# An antibody Fv against a bacterial ester cyclase

The binder covers a largely helical surface near the N-terminus of a bacterial ester cyclase, where arginines lie among acidic side chains, bordered by loops and strands. Every structure and effect described here comes from prediction, and no binding has been measured.

Target sequence: MNIREAARDLYAAIDRQDWDTLSSLASLDLAVHLGSAGPVGLDEWQKSLAEFFAGFPDAHHVIDDYVSDAGRVVTRCRFQGTHTGMFHGVKPSGNRVSVGAIHIDRFEGDLLIEHFGQLDGLGLLRQIGAI

Starting Fv: VH: EVQLVESGGGLVQPGGSLRLSCAASGYIFIDYSLNWVRQAPGKGLEWVGDIDTDFGITNYNQNFKDRFTISRDKSKNTAYLQMNSLRAEDTAVYYCARRGDPTTGVNGFAYWGQGTLVTVSS VL: DIQMTQSPSSLSASVGDRVTITCRASESISKGRRNYLNWFQQKPGKAPKLLIYSASKLQSGVPSRFSGSGSGTDFTLTISSLQPEDFATYYCHQWNEKSNAFGQGTKVEIK

Modelled complex:
Amino acid sequence: MNIREAARDLYAAIDRQDWDTLSSLASLDLAVHLGSAGPVGLDEWQKSLAEFFAGFPDAHHVIDDYVSDAGRVVTRCRFQGTHTGMFHGVKPSGNRVSVGAIHIDRFEGDLLIEHFGQLDGLGLLRQIGAI
Amino acid sequence: EVQLVESGGGLVQPGGSLRLSCAASGYIFIDYSLNWVRQAPGKGLEWVGDIDTDFGITNYNQNFKDRFTISRDKSKNTAYLQMNSLRAEDTAVYYCARRGDPTTGVNGFAYWGQGTLVTVSS
Amino acid sequence: DIQMTQSPSSLSASVGDRVTITCRASESISKGRRNYLNWFQQKPGKAPKLLIYSASKLQSGVPSRFSGSGSGTDFTLTISSLQPEDFATYYCHQWNEKSNAFGQGTKVEIK
């Protein structure tokens, strides 16, 4: 499998909130890095993603660019959605958002074994009027 | 729109060689593997092999591993099937195929070319 | 290598009949709840057309009389009410990190 295809399958499954498919794409030993904290597993990652979708039920990734090496895919994308639910204590603003994100996804075969993600959190908070 | 166009088919004698081309358009070539599938007259579909178009990594049906080679040219958005030591049983229509779009979750071969006929005959 | 065996090799049926085609993999082609099994329809002189992917998901534009089921090694394609345009040969297809193989095909003929 082309790892660019695997990366696109990953974000498409997330955007559909298809947790069964997400689980099938992941190694049992998956390490997820959500900023400066140490890695978490798939369950904590799904919980974090669910919090985003609670605030932005129509959220999705638009992949603008990516670079691949023989086991890694780096994606540069926009996280887009509408703030129609509670998000980290911020009441729904009704605003559309579009913020940049960069991910690094490492695969062994067709299984995701490591995920790094950074999202423009300051931009997101600004776009929903929290700051 | 996604389009796959095979070419290079024709008549060839047993023991001969032929190179088929699959020209891809309507998408970013290195984002998807391409697959070669053949069908002998009156017979079923047979997967020949595939190529990761970004890194050039290939996989083959064991029946063809020693005689057929898949390659690609990124600059031409084209995959190739080099067939050597051809036999009468290699007479078939040769297709290239690509999976469906990840955004819809389609992982089957949704895109096919029209096929190119290879006839191996004395 | 994983081998795919279809049954029957051919069948004849009347318009309106329920048609069932089976496909057996030589080893499991499921991963969790994900199945790496596709179904194709092919009419004479044409390239194959994807009907079903992931064992049970209907491709866009395919009539709802087509359905797929199964997991592990045993899979079924069902046509709930056969139509004249369903005269074709049907193939199961397995594609995952381990293998890529078609079944031998099932020819469906209208009586």
């Amino acid at each position: 499998m082309n790892i660019r295809e695997a990366a696109r399958d990953l974000y498409a499954a997330i955007d559909r909130q298809d947790w069964d498919t997400l689980s099938s794409l992941a190694s049992l030993d998956l390490a997820v890095h959500l900023g400066s904290a140490g890695p978490v597993g798939l369950d904590e990652w799904q919980k974090s993603l669910a919090e985003f979708f609670a605030g932005f039920p129509d959220a999705h990734h638009v992949i603008d660019d990516y670079v691949s090496d023989a086991g890694r895919v780096v994606t540069r994308c926009r996280f887009q959605g509408t703030h129609t639910g509670m998000f980290h204590g911020v009441k729904p603003s009704g605003n559309r958002v579009s913020v940049g994100a960069i991910h690094i996804d490492r695969f062994e075969g067709d299984l995701l074994i490591e995920h790094f993600g950074q999202l423009d959190g300051l931009g997101l908070l600004r776009q929903i009027g929290a700051i | 729109e996604v389009q796959l166009v095979e070419s290079g088919g024709g008549l060839v004698q047993p023991g001969g060689s032929l190179r088929l081309s699959c020209a891809a358009s309507g998408y970013i070539f290195i984002d998807y593997s391409l697959n070669w599938v053949r069908q002998a007259p009156g017979k079923g579909l047979e997967w020949v092999g595939d190529i990761d178009t970004d890194f050039g990594i290939t996989n083959y049906n064991q029946n063809f591993k020693d005689r057929f080679t898949i390659s690609r040219d990124k600059s031409k958005n084209t995959a190739y099937l080099q067939m050597n030591s051809l036999r009468a049983e290699d007479t078939a229509v040769y297709y290239c195929a690509r999976r469906g779009d990840p955004t819809t979750g389609v992982n089957g071969f949704a895109y096919w070319g029209q096929g190119t006929l290879v006839t191996v005959s004395s | 290598d994983i081998q795919m065996t279809q049954s029957p090799s051919s069948l004849s049926a009347s318009v309106g009949d329920r048609v069932t085609i089976t496909c057996r993999a030589s080893e499991s082609i499921s991963k969790g709840r994900r199945n790496y099994l596709n179904w194709f329809q092919q009419k004479p002189g044409k390239a194959p057309k994807l009907l079903i992917y992931s064992a049970s998901k209907l491709q866009s534009g395919v009539p709802s009389r087509f359905s797929g089921s199964g997991s592990g090694t045993d899979f079924t394609l069902t046509i709930s009410s056969l139509q004249p345009e369903d005269f074709a040969t049907y193939y199961c297809h397995q594609w995952n990190e381990k293998s890529n193989a078609f079944g031998q095909g099932t020819k469906v003929e209208i009586k």

Binder residues carry the label VH or VL, and unlabelled residues belong to the target. Numbering is sequential along each chain. Each trial mutates the current lead, initially the starting Fv.

## The VH loops and the N-terminal helix

Trial 1 combines VH Tyr32Ser and VH Asp52Gly. The tyrosine rests against Glu5 and Arg8, and the aspartate hydrogen-bonds to Asn2. Predicted binding comes out far weaker than for the current lead. No reliable pose emerges, perhaps because the smaller residues remove support from two loops at once.

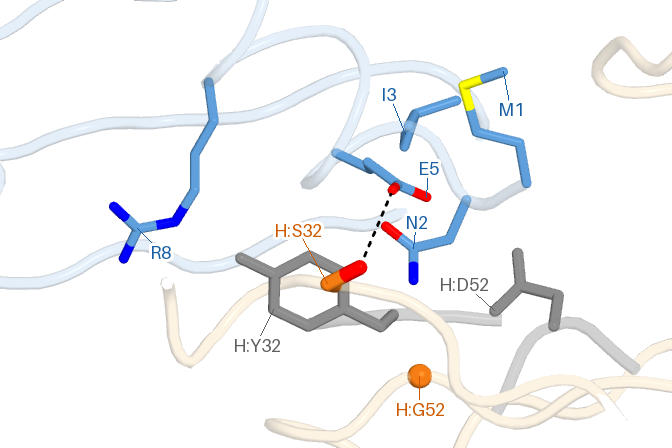
VH Tyr32Ser and VH Asp52Gly, with old side chains gray, new ones orange, and target residues including Asn2, Glu5 and Arg8 blue. In every panel, a dashed line is a polar contact in that particular model; the discussion ignores those that don't recur across predictions.

## The third VH loop and the VL side

Trial 2 pairs VH Gly105Phe with VL Arg33Lys. The glycine grazes Arg16, while the arginine lies against Asp20 in a salt bridge. The change is predicted to hurt binding. The phenylalanine meets Ala12, Ala13, Arg16 and Thr21, and the lysine keeps the bridge without the packing. The added contacts may not repay that loss or the loss of glycine's flexibility.

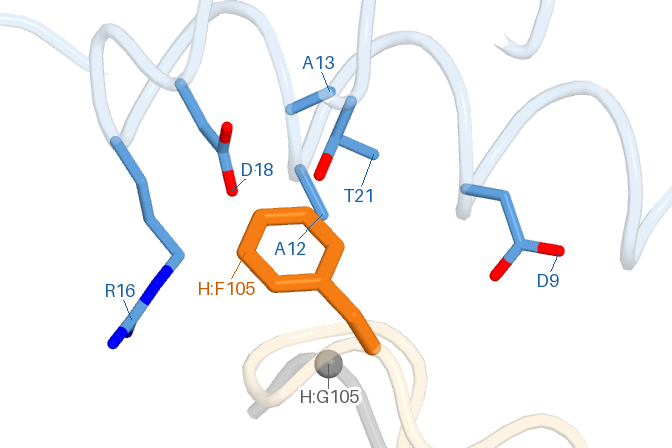
VH Gly105Phe with Ala12, Ala13, Arg16 and Thr21.

Trial 3 makes VL Asn96Leu, at a third-loop position with no persistent target contact. Predicted affinity rises, and the variant becomes the current lead. The leucine makes no lasting contact either, but VL Arg33 now lies against Ser23 and Leu28, VL Arg34 reaches Leu111, and VL Glu97 no longer sits near the like-charged Asp110. The benefit is probably indirect, through resettling of the VL loops.

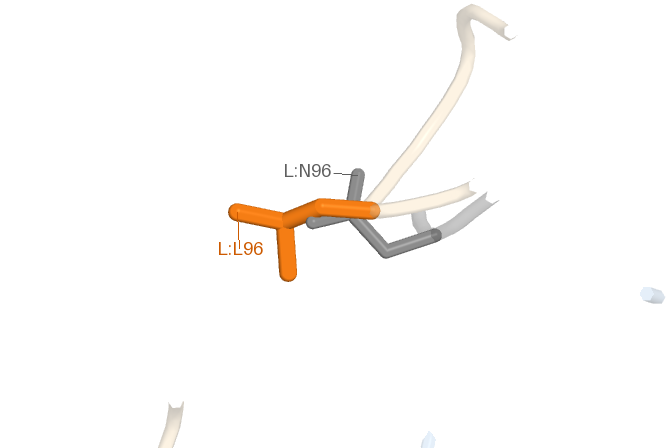
VL Asn96Leu, with the old binder laid onto the new pose and no target residue near enough to draw.

## Around Arg4, Glu5 and Ser23

Trial 4 joins VH Ser33Ala and VL Gly32Lys. The serine hydrogen-bonds to Glu5 through both backbone and side chain, and the glycine brushes Leu28 and Leu111. The computed effect on binding is detrimental. Alanine keeps only the backbone bond. The lysine contacts Ser24 and bonds to Ser23, which VL Arg33 releases, so it may merely replace an existing interaction.

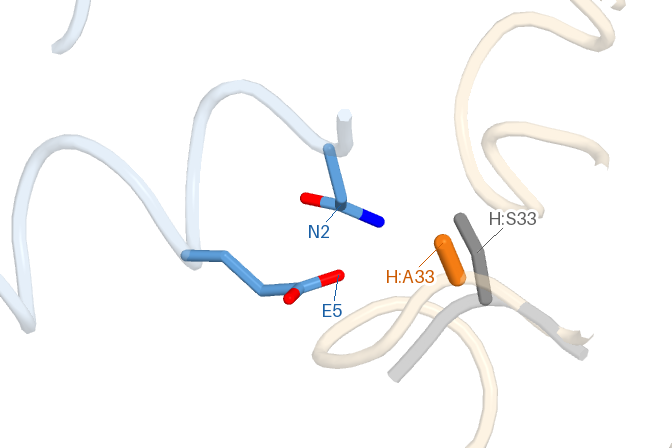
VH Ser33Ala with Asn2 and Glu5.

Trial 5 introduces VH Ile30Asp and VH Leu34Ile. The original isoleucine has a backbone hydrogen bond with Arg4, and the leucine has no stable target contact. Binding would be expected to stay about the same, and the current lead is retained. Neither new residue engages the target, suggesting that this bond is dispensable.

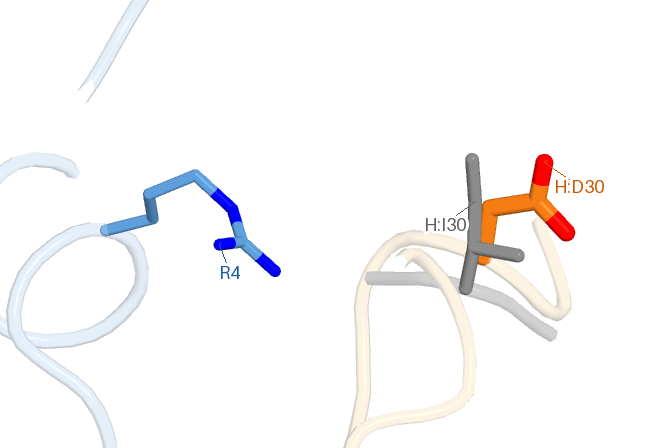
VH Ile30Asp with Arg4.

Trial 6 tests VH Ser33Asp and VH Asp52Ile, replacing the serine bonded to Glu5 and an aspartate that now only skims Asn2. Modelled binding is judged worse. The isoleucine leans on Asn2. The new aspartate keeps the backbone bond but puts a negative charge beside Glu5, probably exchanging a hydrogen bond for repulsion.

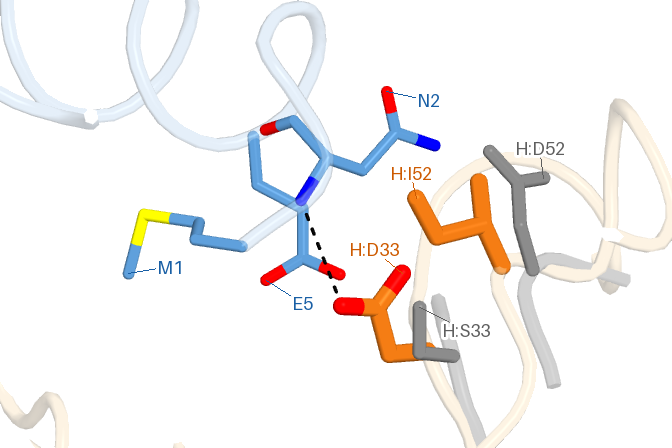
VH Ser33Asp and VH Asp52Ile with Met1, Asn2 and Glu5.

Trial 7 combines VH Asp52Ser, beside Asn2, with VL Arg33Glu, whose arginine bonds to Ser23 and touches Leu28. Predicted binding comes out weaker. The serine contacts Asn2, the glutamate lies against Asp20, and the pose shifts, breaking the salt bridge from VH Asp54 to Arg4. Repulsion from Asp20 plausibly contributes.

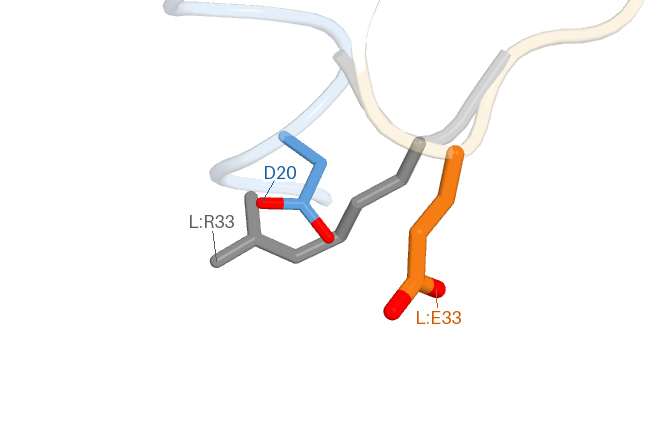
VL Arg33Glu with Asp20, the old binder laid onto the new pose.

## Around Arg8 and Leu111

Trial 8 pairs VH Tyr32Trp with VL Lys31Tyr. In the current lead, the tyrosine lightly touches Glu5 and Arg8, and the lysine rests on Leu111. The change is predicted to hurt binding badly. No dependable pose results, so crowding by either new ring remains a conjecture.

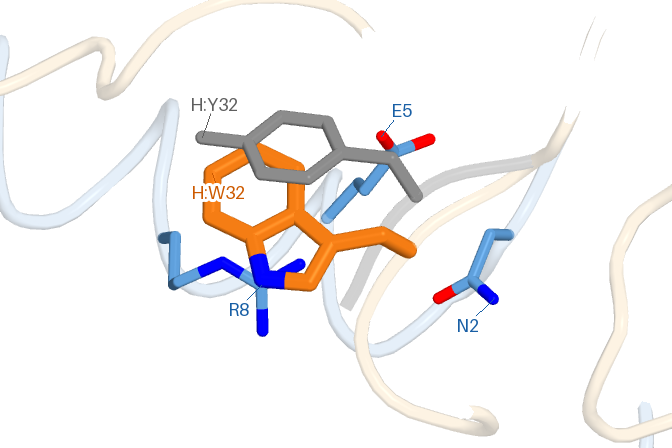
VH Tyr32Trp with Asn2, Glu5 and Arg8.

Trial 9 makes VH Asp31Ala and VH Pro102Leu. The aspartate forms a salt bridge with Arg4 and a backbone hydrogen bond with Arg8. The proline sits against Arg8 and Asp9, with a backbone bond to Arg16. Computed affinity falls. Leucine preserves the proline's contacts, whereas alanine scarcely reaches Glu5 and Arg8. Removing an acid between two arginines seems the likelier cost, although other salt bridges also rearrange.

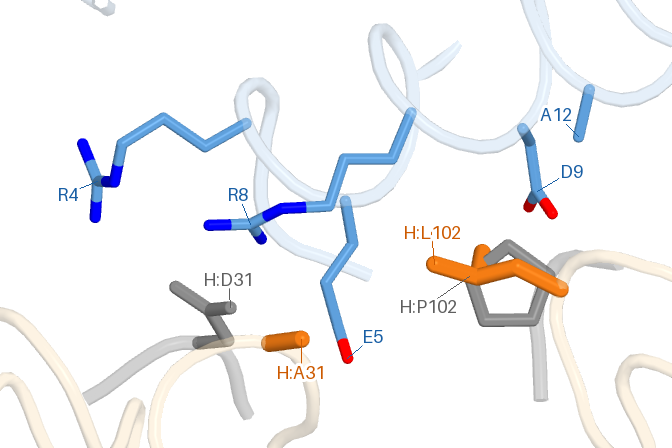
VH Pro102Leu and VH Asp31Ala with Arg4, Glu5, Arg8 and Asp9.

Trial 10 introduces VH Ile30Gly and VH Tyr32Ile, at the backbone bond to Arg4 and the light contact with Glu5 and Arg8, respectively. The predicted effect on binding is favorable, and both mutations enter the current lead. Glycine has no regular partner, and isoleucine just brushes Glu5. Nearby, VH Asp52 gains a salt bridge to Arg4, VH Phe55 settles against that arginine, and VH Asp31 moves its backbone bond from Arg8 to Asn2. This rearrangement may outweigh the loss of both bonds from VH Ser33 to Glu5.

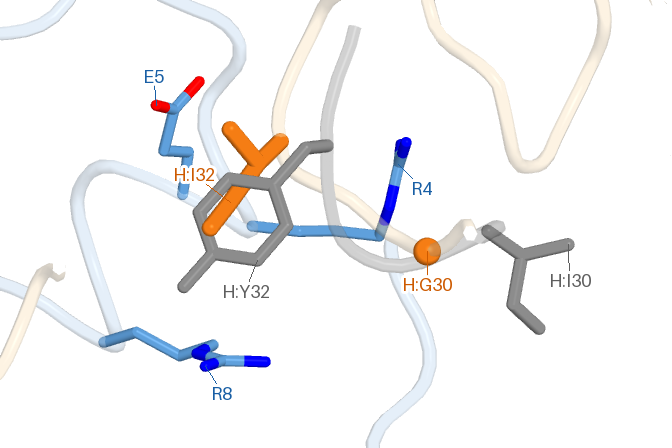
VH Tyr32Ile and VH Ile30Gly with Arg4, Glu5 and Arg8.

Trial 11 tests VH Ile32Leu and VH Pro102Lys. The isoleucine grazes Glu5, and the proline lies against Arg8. Binding would be expected to suffer severely. The complex has no trustworthy pose. Lysine might repel Arg8 or loosen the loop, but its effect cannot be separated from the leucine's.

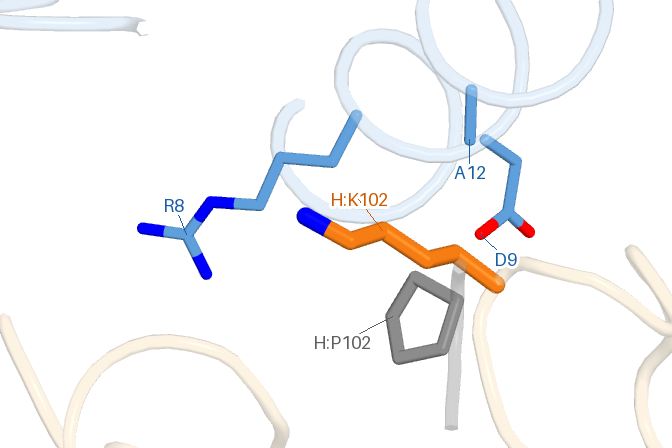
VH Pro102Lys with Arg8, Asp9 and Ala12.

## The first VL loop and Asp110

Trial 12 makes VL Tyr36Arg, replacing a tyrosine that both lies against Asp110 and hydrogen-bonds to it. Modelled binding is judged far worse. The arginine forms a salt bridge with Asp110 and contacts Met1. An ion pair on a flexible side chain, costly to strip of water, apparently cannot replace a hydroxyl positioned by a rigid ring.

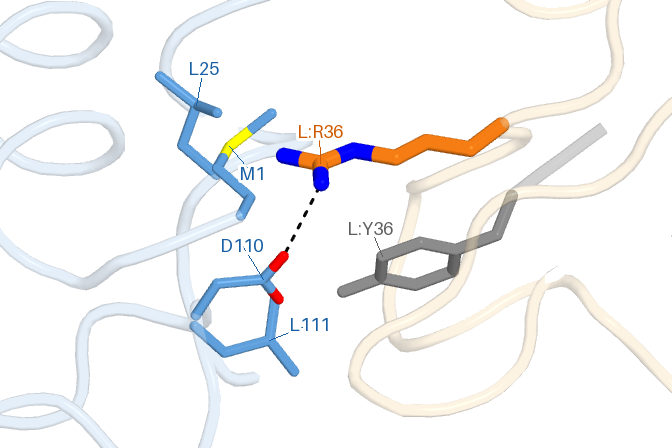
VL Tyr36Arg with Met1, Leu25, Asp110 and Leu111.

Trial 13 combines VH Gly56Asp, at a position without sustained target contact, and VL Tyr36Leu, opposite Asp110. Predicted binding comes out much weaker. The aspartate finds no partner, and the leucine hardly reaches Asp110 and lacks a hydroxyl. Together with the previous trial, this points to the tyrosine's loss, though the VH mutation may contribute.

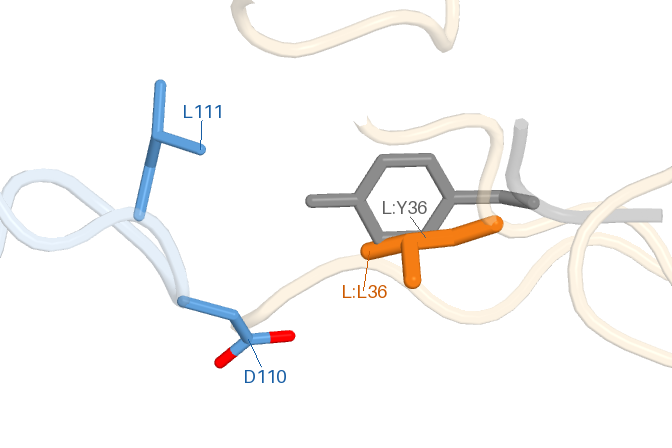
VL Tyr36Leu with Asp110 and Leu111.

Trial 14 pairs VH Ile32Val with VL Gly32Val. The isoleucine skims Glu5, and the glycine skims Leu28 and Leu111. The change is predicted to hurt binding greatly. The VH valine keeps its faint contact, while the VL valine presses on Ser27 and Glu108. The pose shifts, and VH Asp52 abandons Arg4 for Arg8. A branched side chain in place of glycine may force this movement.

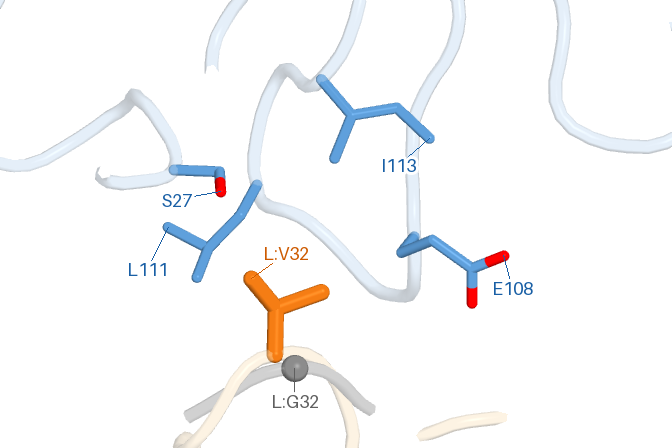
VL Gly32Val with Ser27, Glu108 and Leu111, the old binder laid onto the new pose.

## The second VH loop and Arg4

Trial 15 introduces VH Asp52Glu and VH Thr53Pro. The aspartate forms a salt bridge with Arg4, and the threonine has no consistent target contact. Predicted affinity rises, making this variant the current lead. Glutamate keeps the bridge and also packs against Arg4, while proline stays out of contact. Longer reach, a stiffer loop or both could be responsible.

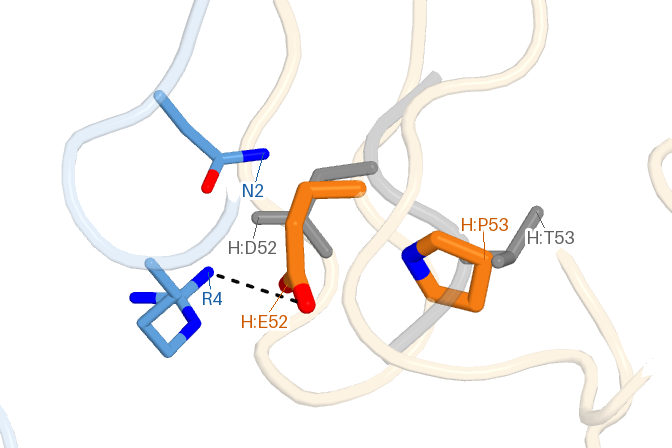
VH Asp52Glu and VH Thr53Pro with Asn2 and Arg4.

## The interface as a whole

The best design carries VL Asn96Leu, VH Ile30Gly, VH Tyr32Ile, VH Asp52Glu and VH Thr53Pro. Its interface is confidently modelled, and its predicted binding is far better than that of the starting Fv.

Final Fv: VH: EVQLVESGGGLVQPGGSLRLSCAASGYIFGDISLNWVRQAPGKGLEWVGDIEPDFGITNYNQNFKDRFTISRDKSKNTAYLQMNSLRAEDTAVYYCARRGDPTTGVNGFAYWGQGTLVTVSS VL: DIQMTQSPSSLSASVGDRVTITCRASESISKGRRNYLNWFQQKPGKAPKLLIYSASKLQSGVPSRFSGSGSGTDFTLTISSLQPEDFATYYCHQWLEKSNAFGQGTKVEIK

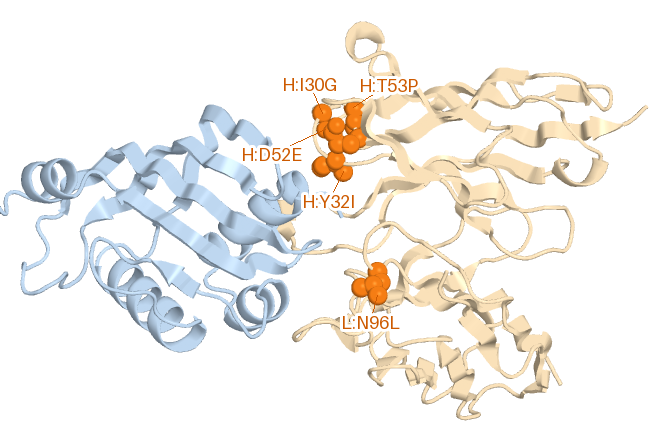
The final complex, with the target pale blue, the binder pale orange, and side chains that differ from the start as orange spheres.

The predictions favor acids facing the N-terminal arginines: VH Asp31 at Arg8, and VH Glu52 at Arg4 alongside the aromatic VH Phe55. VH Arg99 complements Asp9, while VH Pro102 rests on Arg8 and, like VH Thr103, has a backbone bond to Arg16. Across the interface, the predictions favor the ring and hydroxyl of VL Tyr36 at Asp110, with VL Arg34 supplying positive charge, and the long VL Arg33 over Ser23 and Leu28. VL Leu96 appears to help indirectly.

The clearest thing to avoid is replacing VL Tyr36. Paired mutations also argue, less directly, against acids beside Glu5 or Asp20, lysine beside Arg8, and larger residues in place of VL Gly32. At VH position 32, isoleucine is the only replacement found in an improved design, but none is tested alone.